Designing a minibinder against Methylococcus RNA 2',3'-cyclic phosphodiesterase

This site on RNA 2',3'-cyclic phosphodiesterase from Methylococcus poses a mixed chemical problem: positively charged side chains lie close to hydrophobic groups and exposed backbone, and one small helical protein has to accommodate them all.

Target sequence: MSALLPEPPPLRLFFALWPDAGVRETLGRLVRSLRRTVKGRWVEPDKLHLTLAFLGAVPAERLPELTAMTGDLDLPPFELALDRLEYWQRNRVLCLGASATPPLLIELVGILNSKLGRAGFPVERRPFRPHLTLARKAEAAWSAMPLKTSVTWPVDRVTLVESRLSRAGPLYLVRAEKQWRAMPEMAAMK

Starting binder, 63 residues: MKILSAEELMLQNAIAIIKEMKAEYKQLNGLKTEEDYEDLIDFAADIFGDLIDEEEIEKVIRQ

Computed backbone of the complex, before any changes:
């Protein structure tokens, strides 16, 4: 392509916990159950995720830097229990929350925000509160309740995701991912 | 002299991105029906709903 072409558009990027097939199936069952009693615009199961950090619009030439950063996010796997159903009345958002945030998730977000800040990205200063959006424009008469059966998420990876518009509608595309291995003591048992 | 907070900078950036998303959506799909607007609002809210009230997202998109 010639030098007269427009600059490539920036990438809309964010870091997230992205459900594997098992977690996504569990979330899908929960959504189907809730849709029977709560009106709203429900997030499709393939788009359910838990955002860790918004990057916003990022110049495409910075993607290799962020890919390398993703590869440097190294932690042990941990478990996240999404055990609360929350309705944020002001935003009309129905989401899953956690009554306790795993310490390793707090550490992950802390490391991520430190790396992003050093790289010149704006960093969220509000305390991290894990939440997974289920529906927008939702209508509920309550503000929060515990789930009888928590959604248990064995978190073993962190994902850099692009949000893209296409002729087929909105897309989320994995641009980089770091998967963590089981604890060293399991490996040493061989 | 004003120094924008990180929150204010993130908000300004989010609004600018939403405007660019509107232009891109219009180019790719057209932006004529109520369904077009609702789809774009939902997509923007999925990305920015934690940062910006959905009413403000809607105002930006419907202008």
């Amino acid at each position: 392509m010639s030098a007269l072409l427009p600059e490539p558009p920036p990438l809309r990027l964010f870091f997230a916990l992205w459900p594997d097939a098992g977690v996504r199936e569990t979330l899908g069952r929960l959504v189907r159950s809730l849709r029977r009693t709560v009106k709203g615009r429900w997030v499709e199961p393939d788009k359910l995720h838990l955002t860790l950090a918004f990057l916003g619009a990022v110049p495409a030439e910075r993607l290799p830097e962020l890919t390398a950063m993703t590869g440097d996010l190294d932690l042990p796997p941990f478990e996240l229990a999404l055990d609360r159903l929350e309705y944020w009345q002001r935003n009309r958002v129905l989401c899953l929350g956690a009554s306790a945030t795993p310490p390793l998730l707090i550490e992950l977000v802390g490391i991520l925000n430190s790396k992003l800040g050093r790289a010149g990205f704006p960093v969220e200063r509000r305390p991290f509160r894990p939440h997974l959006t289920l529906a927008r424009k939702a209508e509920a008469a309550w503000s929060a309740m515990p789930l009888k059966t928590s959604v248990t998420w064995p978190v073993d990876r962190v994902t850099l995701v692009e949000s893209r518009l296409s002729r087929a509608g909105p897309l989320y595309l994995v641009r980089a991912e770091k998967q963590w291995r089981a604890m060293p003591e399991m490996a040493a048992m061989k | 002299m004003k120094i924008l907070s990180a929150e204010e900078l993130m908000l300004q950036n989010a609004i600018a991105i939403i405007k660019e998303m509107k232009a891109e959506y219009k180019q790719l799909n057209g932006l004529k029906t109520e369904e077009d607007y609702e789809d774009l609002i939902d997509f923007a809210a999925d990305i920015f709903g934690d940062l910006i009230d959905e009413e403000e997202i809607e105002k930006v998109i419907r202008q």

All structures and binding effects described here are computed, with none measured experimentally. Each design is made from the running best and compared with it, and substitutions carry forward only when the design takes its place.

1. Problem: On the binder, L9 in helix 1 has no stable target contact, while I47 in helix 2 rests against target F54. What do L9R and I47L do together? Solution: They give a predicted gain, and both carry forward. L47 reaches target F14 and S163 as well as F54, and binder E38 gains a salt bridge to target R41. R9 makes no lasting contact, so leucine's shape is the likelier cause, although neither substitution is tested alone.

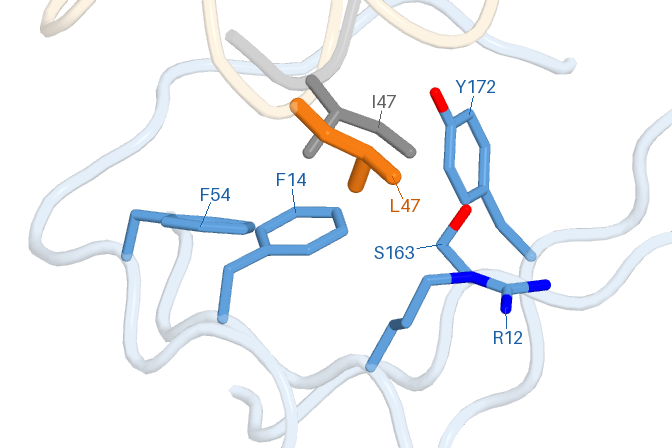
I47L near target F14, F54 and S163, with the old side chain gray, the new one orange and target residues blue. The close-ups each come from a single predicted structure, whose polar contacts are dashed; the discussion ignores those that don't recur across predictions.

2. Problem: Binder I17, in helix 1, lies against target R12, G56 and A57. How does I17R fare? Solution: The calculation strongly disfavors it and finds no reliable bound arrangement. A long, positive side chain probably fits poorly so close to the target backbone and another arginine.

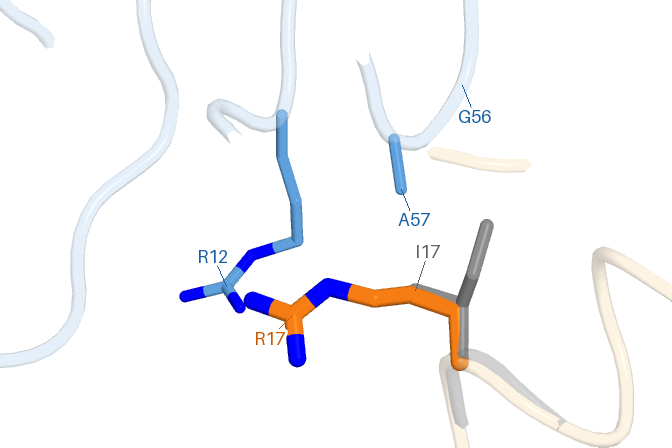
I17R overlaid on the earlier design's pose, with target R12, G56 and A57.

3. Problem: In helix 2, binder D46 forms a salt bridge with target R136 and a hydrogen bond with Y172. What follows from D46H? Solution: A predicted loss. Histidine keeps the hydrogen bond and touches target V43, P170 and Y172, but the salt bridge disappears, as does one between binder D39 and target R41. The added packing apparently cannot replace the negative charge.

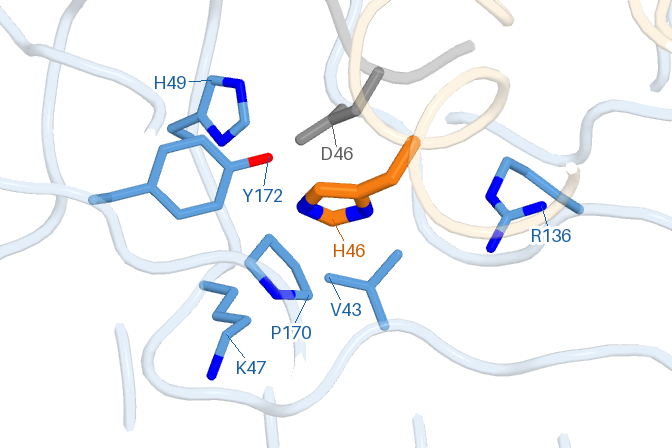
D46H with target V43, R136, P170 and Y172.

4. Problem: Binder M21 in helix 1 touches target R12, and binder E38 in helix 2 pairs with target R41 and K137. What happens with M21R and E38R? Solution: The predicted loss is large, and the binder cannot be placed with confidence. Both substitutions bring positive charge toward positive target residues, so repulsion is plausible, but their effects cannot be separated.

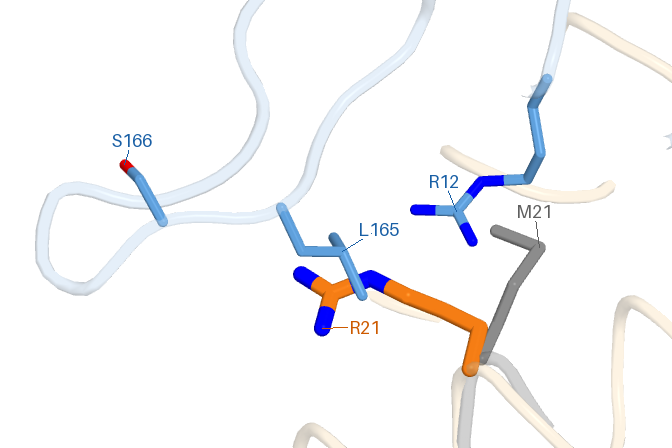
M21R overlaid on the earlier design's pose, with target R12, L165 and S166.

5. Problem: Binder D39, in helix 2, makes a salt bridge to target R41. How does D39F compare? Solution: It is strongly disfavored by the calculation. The ring meets target L165, G169 and P170, but the bridge is gone, and binder E38 loses its own to target K137. Charge pairing seems to matter more here than extra hydrophobic contact.

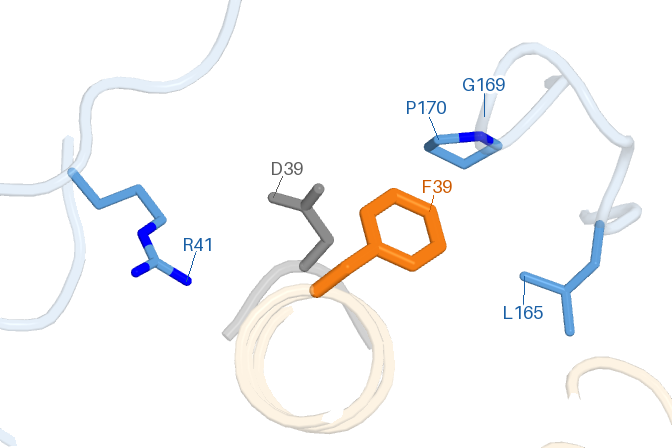
D39F with target R41, L165, G169 and P170.

6. Problem: Binder L47 sits against target F14, F54 and S163. What is the effect of L47W? Solution: A large predicted loss results. Tryptophan additionally reaches target R12, L13 and G56, while binder E38 and D39 both lose their salt bridges to target R41. The bulky ring may shift helix 2, gaining local contact at the expense of more distant pairs.

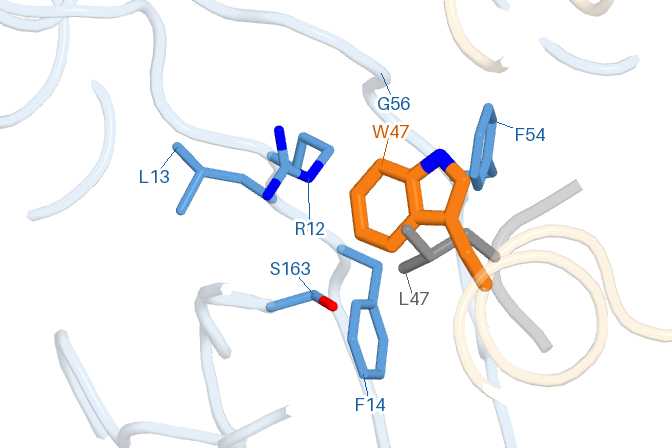
L47W with target R12, L13, F14, F54, G56 and S163.

7. Problem: Binder I17 contacts target R12, G56 and A57 with a purely nonpolar side chain. What does I17T do? Solution: The calculation favors it, making this the running best. T17 lies against target R12, F54 and G56 and hydrogen-bonds to the backbone of A57. Binder N13 and E24 also gain hydrogen bonds, to the backbone of target L55 and L165 respectively. A small polar group probably suits a space too confined for arginine.

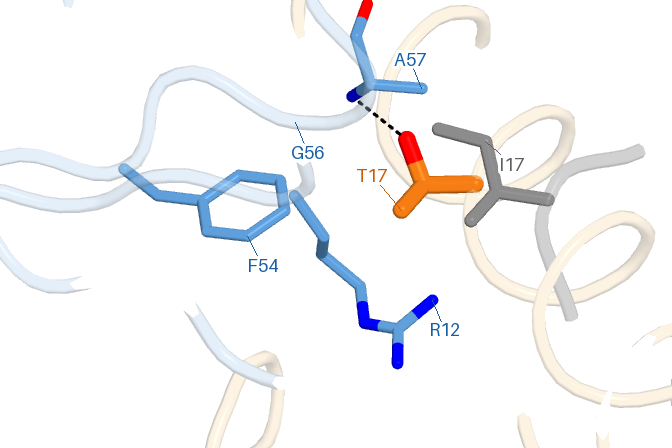
I17T with target R12, F54, G56 and A57.

8. Problem: Binder N29 in helix 1 only grazes target S166 and R167, while binder F43 in helix 2 covers target L165, G169 and P170. How do N29F and F43Q fare? Solution: The pair brings a predicted gain and is kept. F29 lies along target L165, S166 and R167. Q43 retains the old ring's neighbors and hydrogen-bonds to the backbone of target S166. Binder D36 and D46 gain salt bridges to target R167 and R41 respectively, though binder L28 loses its packing and E24 its backbone hydrogen bond. Either substitution, or both, may improve the fit around this target loop.

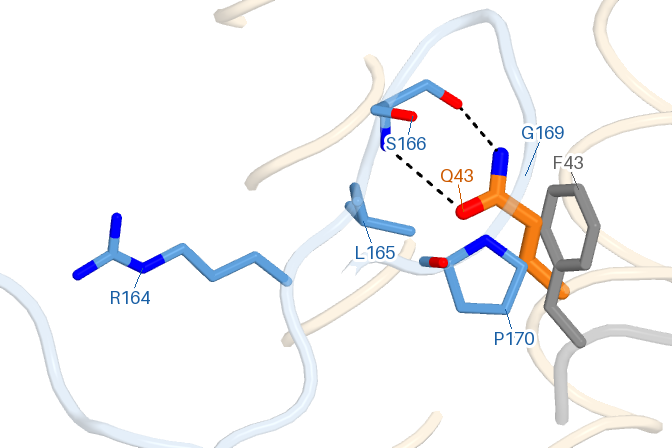
F43Q with target L165, S166, G169 and P170.

9. Problem: Binder Y25 in helix 1 touches target L165 and hydrogen-bonds to R167, which also pairs with binder D36 in helix 2. What comes of Y25F with D36L? Solution: Predicted binding is essentially unchanged, and neither is kept. F25 still touches target L165, and L36 rests against target R167. Binder D39 picks up a salt bridge to that arginine, perhaps offsetting the lost polar contacts.

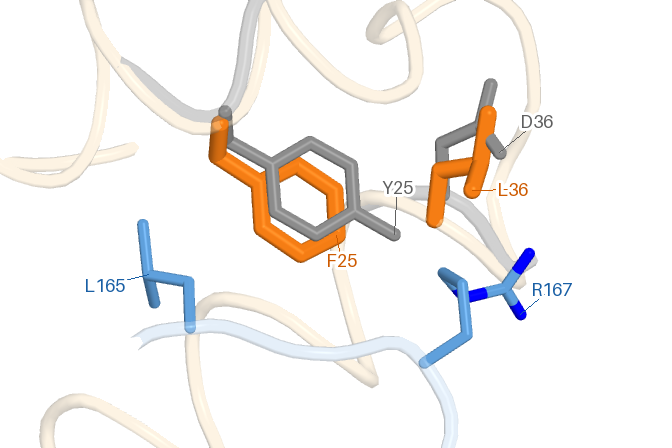
Y25F and D36L with target L165 and R167.

10. Problem: Binder F48, in helix 2, leans on target F54. How does F48L compare? Solution: It is favored by the calculation and joins the running best. L48 keeps the contact, and binder L51 now reaches target F54 too. The smaller side chain may let the helix settle more closely around that ring.

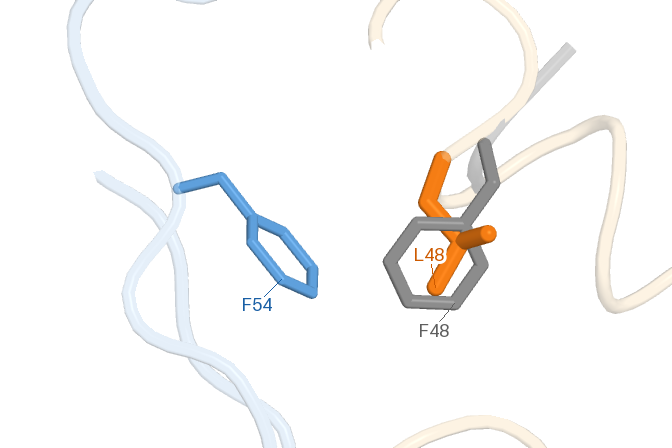
F48L with target F54.

11. Problem: In helix 1, binder R9 just brushes target P122, while binder E24 pairs with target R12 and touches L165. What do R9E and E24L change? Solution: The prediction stays about level, so the running best stands. E9 settles against target P122, and L24 keeps the contact with target L165 but loses the salt bridge. The two effects could be small or could cancel.

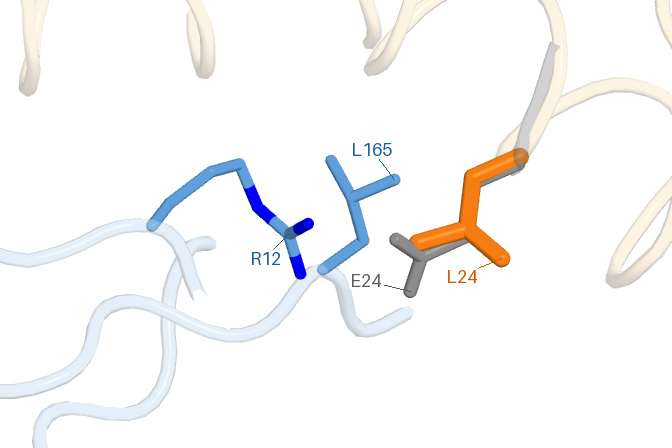
E24L with target R12 and L165.

12. Problem: Binder V60, in helix 3, has no persistent contact with the target. Does V60I matter? Solution: The calculation shows little difference, and the substitution is dropped. Although binder D53 gains a hydrogen bond to target N91, I60 stays off the interface, which probably explains the indifference.

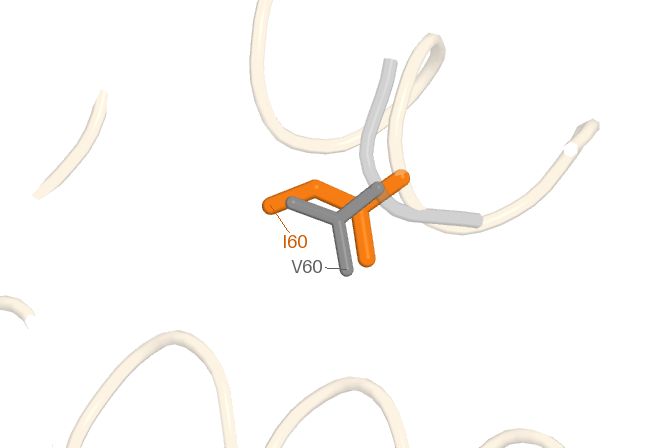
V60I, with no target residue close enough to be drawn.

13. Problem: In helix 1, binder E20 touches target P10 and A57, while binder K26 has no regular target partner. What is the result of E20N with K26R? Solution: There is no clear predicted gain or loss, and neither carries forward. N20 keeps target A57 and exchanges the P10 contact for a hydrogen bond to target R12, possibly an even trade. R26 remains unengaged.

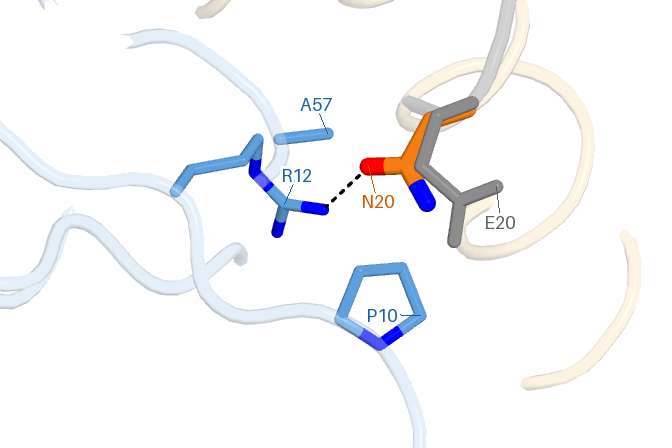
E20N with target P10, R12 and A57.

14. Problem: Binder M10 in helix 1 rests on target P122 and V123. Binder Q43 contacts target L165, G169, P170 and the backbone of S166. How do M10A and Q43Y fare? Solution: This design is disfavored by the calculation. Y43 keeps those partners and adds hydrogen bonds to the backbone of target R167 and G169, but A10 loses touch with the target. Binder F29 also loses a backbone hydrogen bond to target R167. Lost methionine packing, tyrosine's bulk, or both could be responsible.

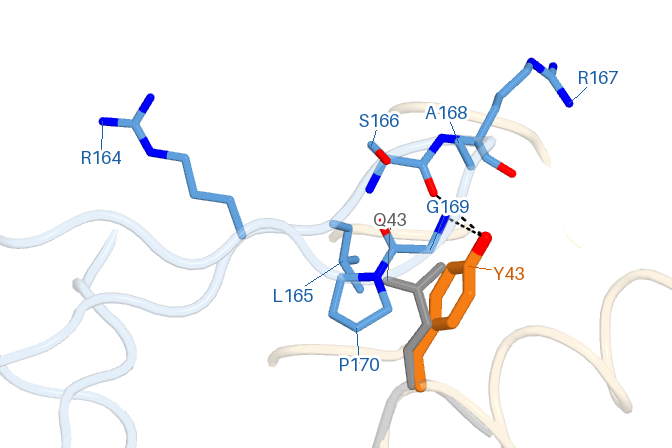
Q43Y with target L165, S166, R167, G169 and P170.

15. Problem: Binder E20 lies against target P10 and A57. What does E20N do alone? Solution: Predicted binding holds about steady, leaving the running best in place. N20 again touches target A57 and hydrogen-bonds to R12. This suggests that K26R masks no sizable effect in design 13.

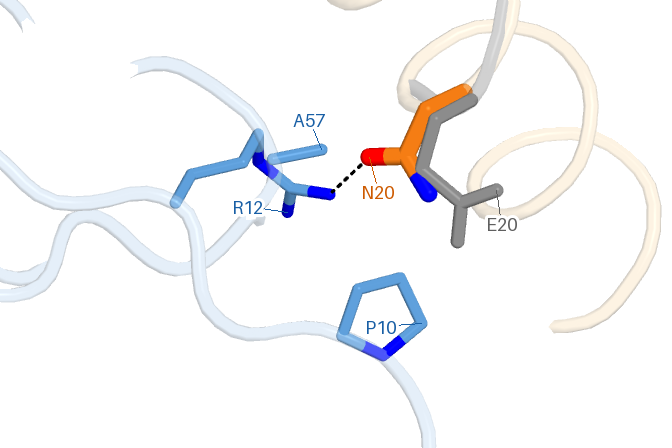
E20N beside target P10, R12 and A57.

The overall best is design 10, a large predicted gain over the start. It carries L9R, I17T, N29F, F43Q, I47L and F48L.

Final sequence: MKILSAEERMLQNAIATIKEMKAEYKQLFGLKTEEDYEDLIDQAADLLGDLIDEEEIEKVIRQ

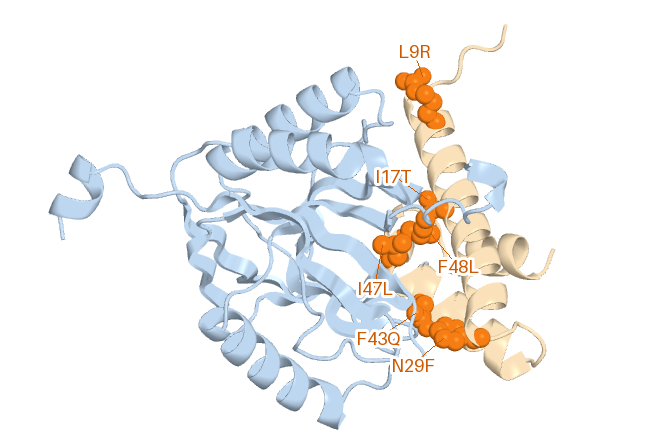
The final complex, with the target pale blue, the binder pale orange and side chains that differ from the start as orange spheres.

The predictions favor a binder with moderately sized hydrophobic side chains against target F14 and F54, supplied here by leucines at binder positions 47, 48 and 51. At binder position 17 they favor threonine, small and able to hydrogen-bond to target backbone. Along target residues 165 to 170, they favor an aromatic at binder position 29 together with glutamine at 43. Methionine at position 10 appears worth keeping, though that evidence also comes from a paired substitution.

Around this packing, the predictions favor acidic residues on helix 2 facing target R41, R136 and K137. Binder D42 and D46 make such bridges in the final model, and aspartate is preferred to phenylalanine at 39. Binder positions 20 and 60 tolerate the mild changes tried. The calculations argue against arginine at 17, arginines at 21 and 38 together, tryptophan at 47, and trading the charge at 39 or 46 for extra packing.